The target is a DUF2787 domain-containing protein from Vibrio.

Target sequence: MGSQLVTDKTVSLCFDESNVTVDLSCVPMAIFDLEISDGKRKRYLNLMFTVQTPTHLTQHVIDSQPRIETVLACHFYRHLKSYINYPPHLFYMEEILFHVSQSLYDLQVQWVDLKYIDINKSALMKNNR

Starting minibinder: MSEETREDLEEIAHRLRQLRVAEQFTKEFIALQDTEYLRQRLVVVQAKIAERQADYDEVLAAA

Computed backbone of the complex, before any changes:
Amino acid sequence: MGSQLVTDKTVSLCFDESNVTVDLSCVPMAIFDLEISDGKRKRYLNLMFTVQTPTHLTQHVIDSQPRIETVLACHFYRHLKSYINYPPHLFYMEEILFHVSQSLYDLQVQWVDLKYIDINKSALMKNNR
Amino acid sequence: MSEETREDLEEIAHRLRQLRVAEQFTKEFIALQDTEYLRQRLVVVQAKIAERQADYDEVLAAA
């Protein structure tokens, strides 16, 4: 059940993604009231997204929410001035969220779909087709 | 009321507005994909709203 993906670098990693369906599940993540500080004021981030991960890891991703929150908090804290002064386009936020989530390698994050983010005074919504 | 108090109230009110929007999106998410996780997150956001409302009321009462 996936031993080929783990043990044979030519078999699992070389499968044609267009012709082989990876068994993925969308795991919702909801983060509320995450504190971000610019040294003078505080801002609070509310964030909802889905994490696409192998189906057998769905519960592990859910159980890892505190780790995901910690990594996200560290990222936004470190880059706070950039986000407050130059709020990035919604797809930039999705890409940043993907890379931050992917840093937890045991979750095997394949993709992130940002549903809602509220930073500063504006809320951005990405319509899910 | 002092300028500092007004600024504190505005900050808490802003957080409450953000949390209420997040609550609404969580309800919409549940309508699309009803999971125990999302139902637990709904309880969490509602608790955070209650906490921020209590903070607001405390600042107002101390003014």

Every structure and binding outcome here is predicted by computation, and none has been measured.

Arg15, on the binder's first helix, forms a salt bridge with the target's Asp33 and rests against its Tyr44. What does R15I do?

It is predicted to weaken binding greatly, and the starting design remains the current lead. The mutant has no reliable placement on the target, probably because isoleucine lacks both the charge and the reach to pair with Asp33.

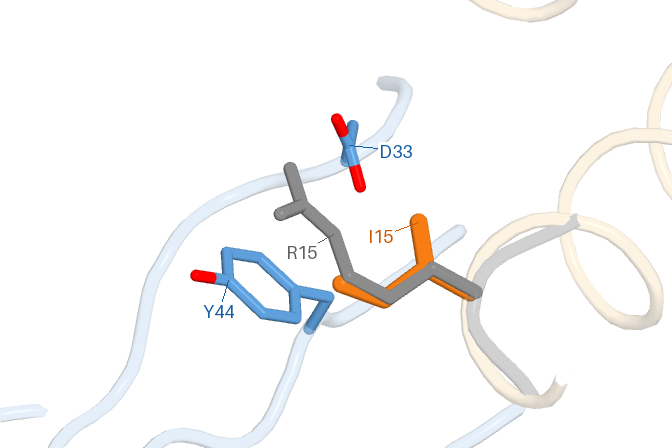
R15I beside target Asp33 and Tyr44, with the old side chain in gray, the new one in orange and target residues in blue. Throughout, dashed lines are the polar contacts of just the one model drawn; a bond that most other predictions lack is treated as absent in the text.

One turn along, the binder's Gln18 touches and hydrogen-bonds to target Asp118. How does Q18I fare?

This mutant is expected to be a weaker binder and is set aside. Ile18 contacts target Asn46, Tyr116 and Asp118, and the binder's Phe25 picks up target Met48. The added packing apparently does not repay the loss of a hydrogen bond to a charged group.

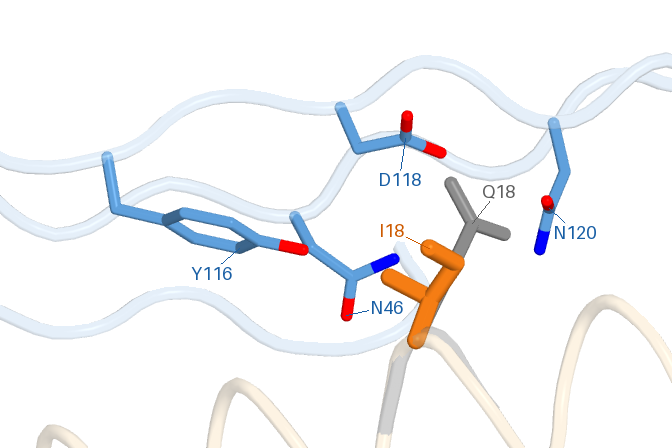
Q18I with target Asn46, Tyr116, Asp118 and Asn120.

Val45, on the binder's second helix, sits against target Phe32. What follows from V45L?

The predicted effect is strongly negative, so valine stays. No dependable bound arrangement emerges. Leucine is also hydrophobic but extends farther, which suggests that there is little spare room against the Phe32 ring.

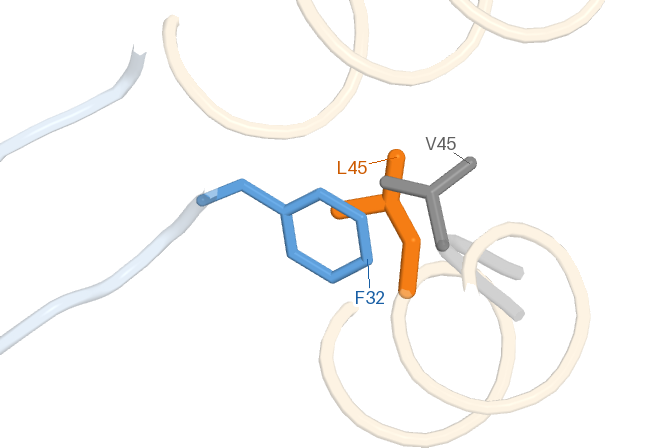
V45L next to target Phe32.

Phe25, on the binder's first helix, lies against target Tyr116 and Met125. How does F25D change things?

The mutant is predicted to bind far worse and is dropped. Its position on the target is uncertain. A likely reason is that aspartate holds a negative charge close to the backbone and offers little nonpolar surface to these aromatic and sulfur-containing neighbours.

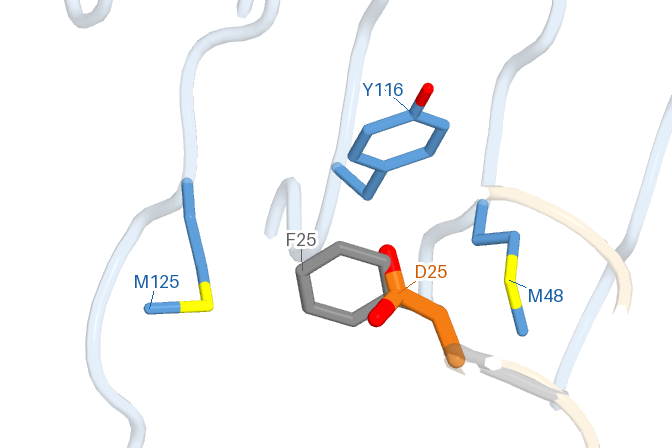
F25D among target Met48, Tyr116 and Met125.

The binder's Gln18 directs its amide at target Asp118. What happens when Q18N shortens the side chain by one carbon?

Q18N is predicted to strengthen binding greatly, and this mutant becomes the current lead. Asn18 still touches Asp118 but now hydrogen-bonds to the backbone of target Asn120. Elsewhere, binder Phe25 gains target Met48, while binder Tyr37 loses its packing against target Gln65. The shorter amide may fit this polar patch more neatly, with less flexibility to give up on binding.

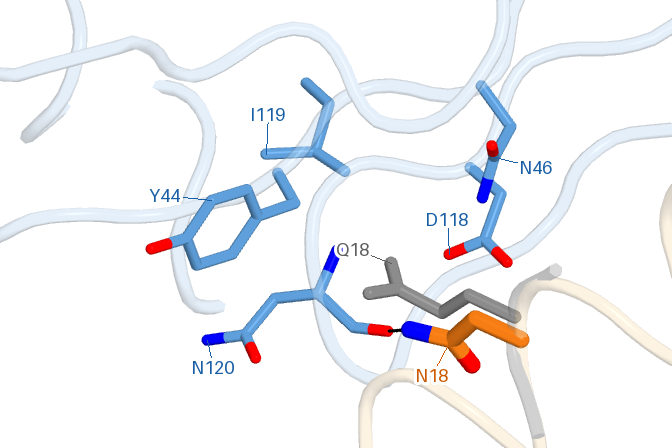
Q18N with target Tyr44, Asn46, Asp118, Ile119 and Asn120.

Arg41, on the binder's second helix, hydrogen-bonds to the backbone of target Ala30 and lies along Ala30 and Phe32. What is the effect of R41A?

A much weaker binder is expected, and arginine is retained. The binder shifts, with Ala41 touching target Phe32 and Met125. Binder Ala22 and Phe29 find new contacts, but its His14 leaves target Lys121 and its Arg15 loses target Asp33 and Tyr44. Arg41 thus seems to help position the whole binder.

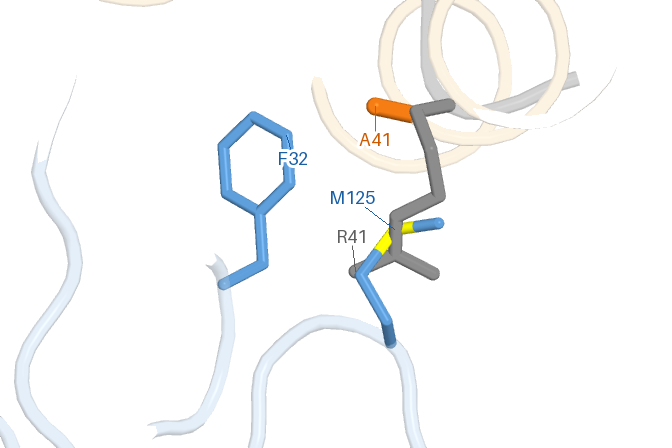
R41A beside target Phe32 and Met125.

The binder's Asn18 touches target Asp118 and bonds to the backbone of target Asn120. Where does N18Y lead?

It is predicted to weaken binding sharply, so Asn18 stays. The mutant cannot be placed with confidence. Tyrosine removes the amide and probably crowds the site. Taken with the isoleucine and glutamine results, this points to a preference for a small polar residue.

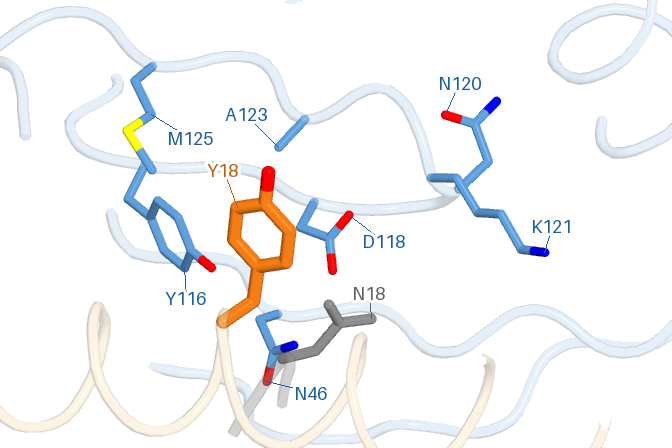
N18Y amid target Asn46, Tyr116, Asp118, Asn120, Lys121, Ala123 and Met125.

Tyr37, on the binder's second helix, nestles against target Pro28, Met29 and Ile62, and hydrogen-bonds to the target's Gln65 and Ala30 backbone. What comes of Y37F?

The predicted effect is large and negative, and the mutation is not kept. No convincing complex is modelled. Since phenylalanine lacks only the hydroxyl, the hydrogen bonds of that group appear to matter in a way the ring alone cannot replace.

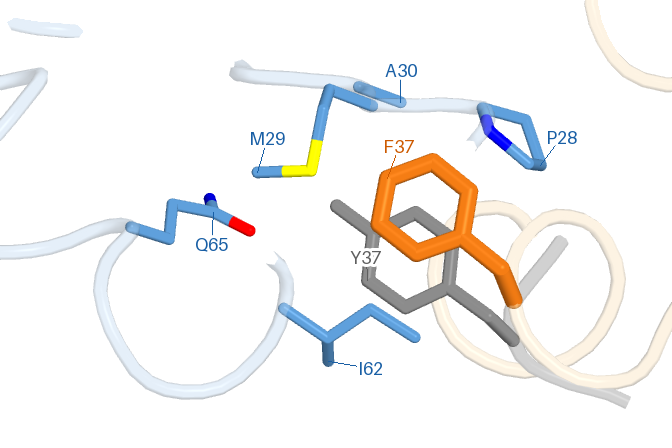
Y37F with target Pro28, Met29, Ala30, Ile62 and Gln65.

Leu19, on the binder's first helix, leans on target Asp33. How does L19M compare?

This mutant is predicted to bind much worse, leaving the current lead unchanged. It has no well-defined pose. Methionine is slimmer and more flexible and may fill the space less well, though leucine's modest contact does not explain so large an effect.

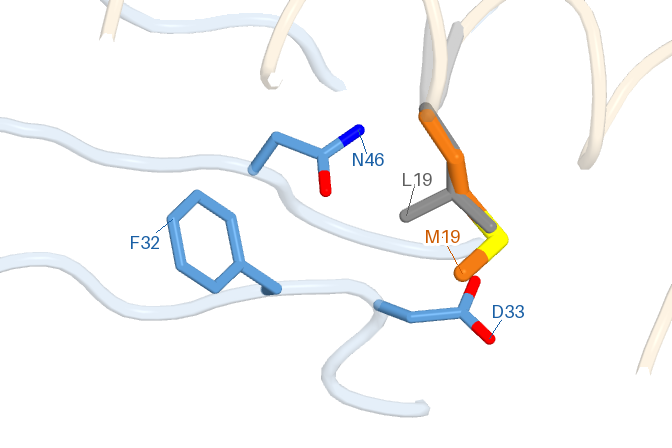
L19M near target Phe32, Asp33 and Asn46.

L19I replaces that same binder leucine, next to target Asp33, with its isomer. What is the result?

The mutant is expected to be a far weaker binder and is discarded. Its placement is again unresolved. Isoleucine branches nearer the backbone and suits helices somewhat less, so shape may count for more here than hydrophobicity alone.

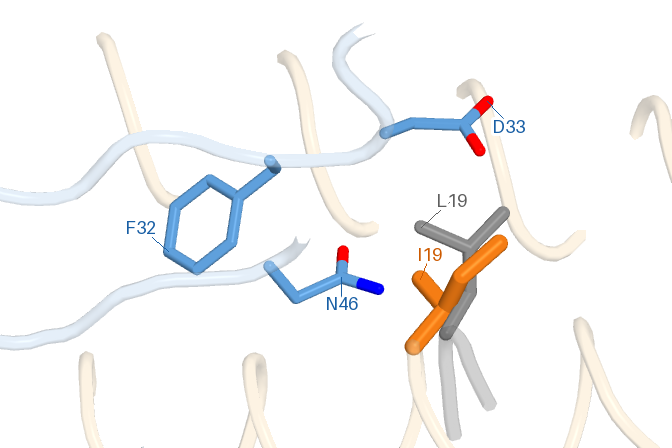
L19I near target Phe32, Asp33 and Asn46.

Phe29, on the binder's first helix, contacts target Pro28, Met48, Thr50 and Lys115. What does F29W bring?

The predicted effect is positive, and the current lead now carries Q18N and F29W. In a shifted pose, Trp29 touches Pro28 and Thr50. Binder His14 and Arg15 gain hydrogen bonds to target Asp118 and Tyr44 respectively, and binder Asn18 meets target Asn46, while binder Phe25 and Tyr37 give up some packing. The benefit may come from the way the larger ring reseats the helix.

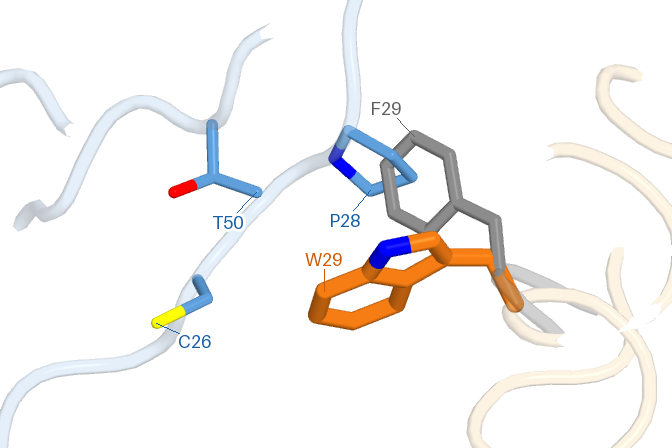
F29W with target Cys26, Pro28 and Thr50.

The binder's Arg41 now forms a salt bridge with target Glu69, besides meeting the target's Phe32 and bonding to its Ala30 backbone. How does R41V turn out?

It is predicted to weaken binding severely and is rejected. No trustworthy pose is found. Valine, like alanine, is short and has no side-chain donor, so both results plausibly reflect the loss of arginine's long polar reach.

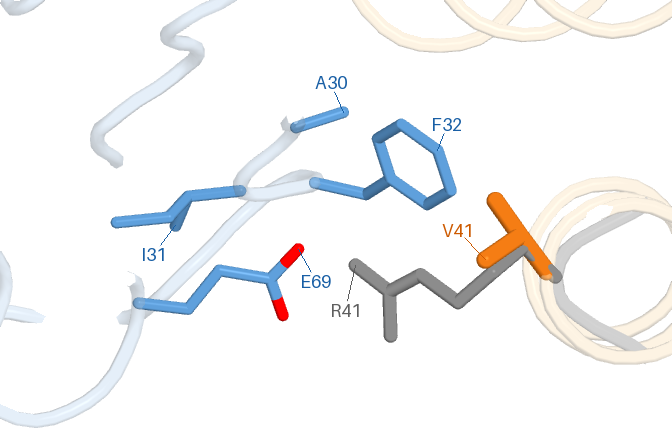
R41V alongside target Ala30, Ile31, Phe32 and Glu69.

In the current lead, binder Tyr37 rests on target Gln65 and hydrogen-bonds to target Glu69. What about Y37E?

The mutant is predicted to bind far worse, so tyrosine remains. The modelling settles on no clear complex. Glutamate removes the ring and would put a negative charge near Glu69, which probably repels it.

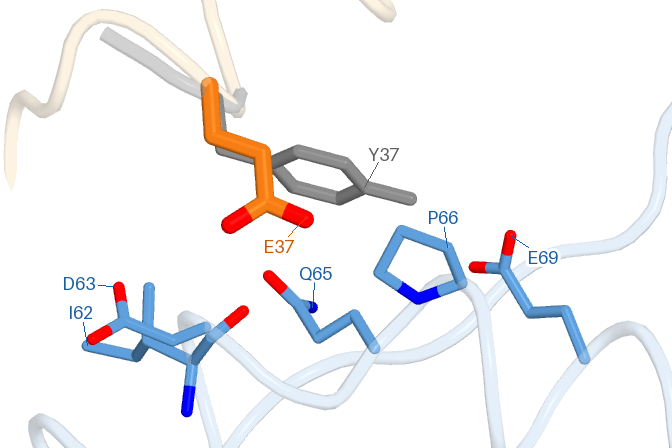
Y37E with target Ile62, Asp63, Gln65, Pro66 and Glu69.

The binder's Trp29 lies against target Pro28 and Thr50. What difference does W29R make?

Predicted binding is about the same, and the current lead keeps tryptophan. The binder moves, and Arg29 touches target Pro28 and Met29, hydrogen-bonds to the Pro28 backbone and target Gln65, and forms a salt bridge with target Glu69. Binder Gln33 gains a hydrogen bond to target Gln59, but contacts such as binder Leu38 with Pro28 disappear. The new polar bonds may simply offset lost packing and the cost of taking charged groups out of water.

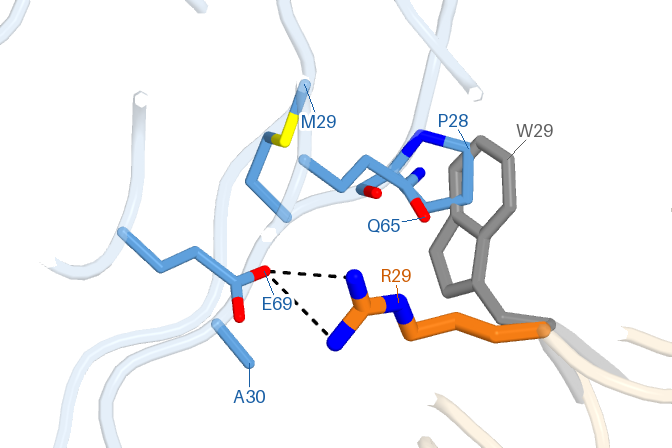
W29R with target Pro28, Met29, Ala30, Gln65 and Glu69.

Arg52, on the binder's second helix, makes a salt bridge with target Asp33. What does R52K do?

The predicted effect is strongly negative, and Arg52 is kept. Although the charge is preserved, the mutant has no reliable binding position. Lysine is shorter and lacks arginine's flat array of hydrogen-bond donors, so this pairing may depend on geometry as well as charge.

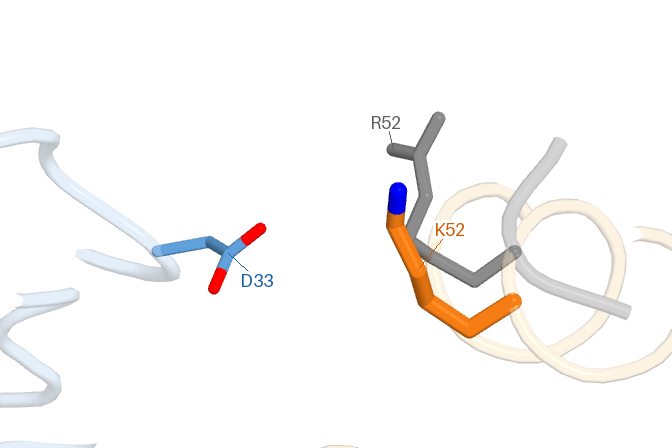
R52K opposite target Asp33.

The binder's Leu19 still adjoins target Asp33. How does the aromatic mutation L19F fare?

A much weaker binder is expected, so leucine stays. The bound arrangement is uncertain, and the ring may be too bulky. With methionine and isoleucine also disfavoured, a close fit to leucine's shape seems likely, whether against the target or within the binder.

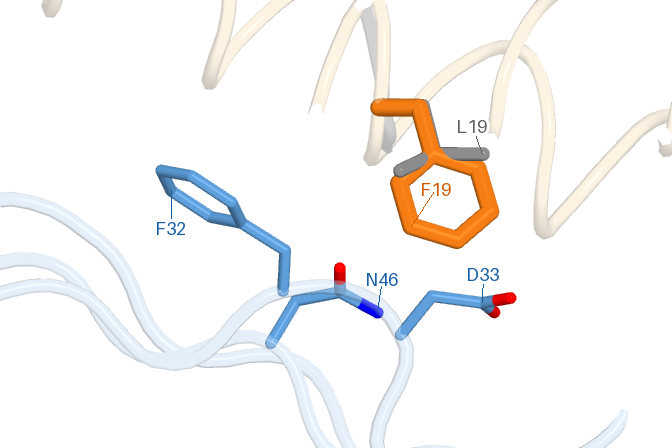
L19F near target Phe32, Asp33 and Asn46.

Binder Phe25 now touches target Pro28, Met48 and Lys115. What happens with F25K?

This mutant is predicted to bind better and becomes the current lead, adding F25K to Q18N and F29W. The pose shifts, and Lys25 lies against target Met48 and Tyr116. Binder Arg15, Ala22 and Trp29 gain target Asn120, Asn46 and Met48 respectively, while the contacts that binder His14, Arg15 and Asn18 acquired with F29W are lost. Unlike aspartate, tried on the starting design, lysine has a long hydrocarbon stem that can probably pack while its charge stays in water.

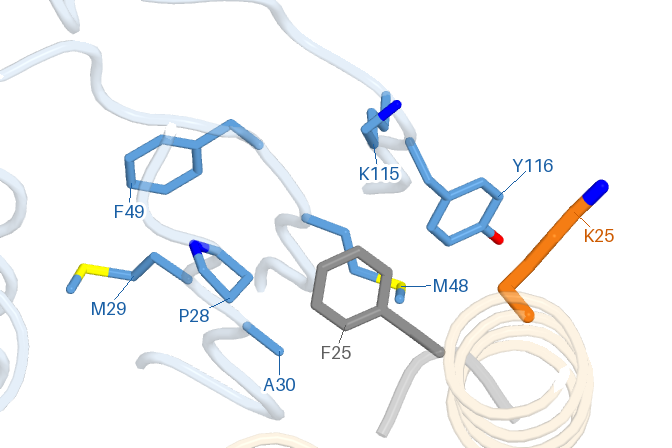
F25K among target Pro28, Met29, Ala30, Met48, Phe49, Lys115 and Tyr116.

Binder Tyr37 is back against target Pro28, Met29 and Ile62, bonding to the target's Gln65 and Ala30 backbone. What is the effect of Y37K?

It is predicted to weaken binding greatly and is not carried forward. The mutant cannot be positioned reliably. Lysine can donate hydrogen bonds, but its flexible chain presumably cannot stand in for a hydroxyl held on a rigid ring.

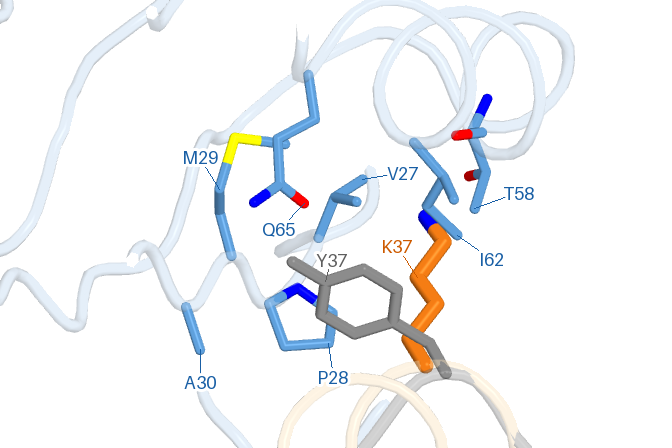
Y37K with target Val27, Pro28, Met29, Ala30, Thr58, Ile62 and Gln65.

With binder Tyr37 making those same contacts, what comes of Y37S, which offers a hydroxyl on a short side chain?

The mutant is predicted to bind much worse, and the current lead stands. Ser37 only grazes target Pro28, and binder Arg15 and Lys48 lose their contacts with target Asn120 and Asp33 respectively. Serine is apparently too short to fill the site or reach tyrosine's hydrogen-bond partners.

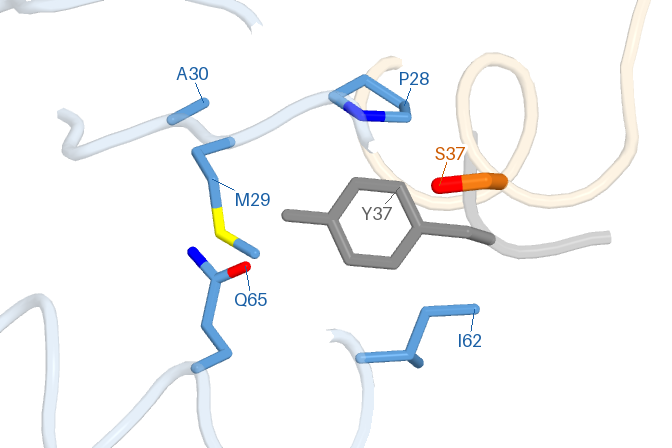
Y37S with target Pro28, Met29, Ala30, Ile62 and Gln65.

The best design overall carries Q18N, F25K and F29W. It is predicted to bind far better than the starting design, and its interface is modelled with confidence.

Final sequence: MSEETREDLEEIAHRLRNLRVAEQKTKEWIALQDTEYLRQRLVVVQAKIAERQADYDEVLAAA

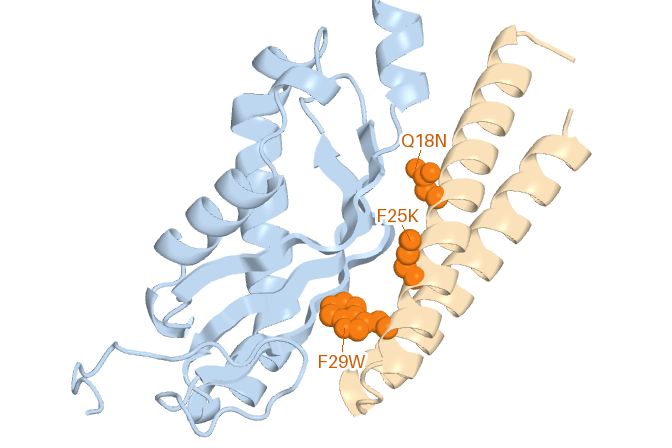
The final complex, with the target in pale blue, the binder in pale orange and the side chains that differ from the start as orange spheres.

Against this target, the predictions favor a binder whose second helix keeps Tyr37, with both ring and hydroxyl, and the long Arg41, each bonding to the backbone of target Ala30. They favor binder arginines at 15 and 52 to pair with target Asp33, with binder Leu19 beside that aspartate and the compact Val45 against target Phe32. Every replacement tried at these positions is predicted to weaken binding greatly, so even conservative swaps are best avoided.

The predicted gains lie along the binder's first helix. Position 18 favors a small amide near target Asp118 and Asn120 over a hydrophobic or bulky residue. Position 25 favors a side chain long enough to pack against target Met48 and Tyr116, with lysine ahead of phenylalanine and aspartate one to avoid. Position 29 favors a large residue beside target Pro28, where tryptophan and arginine do about equally well through different contacts.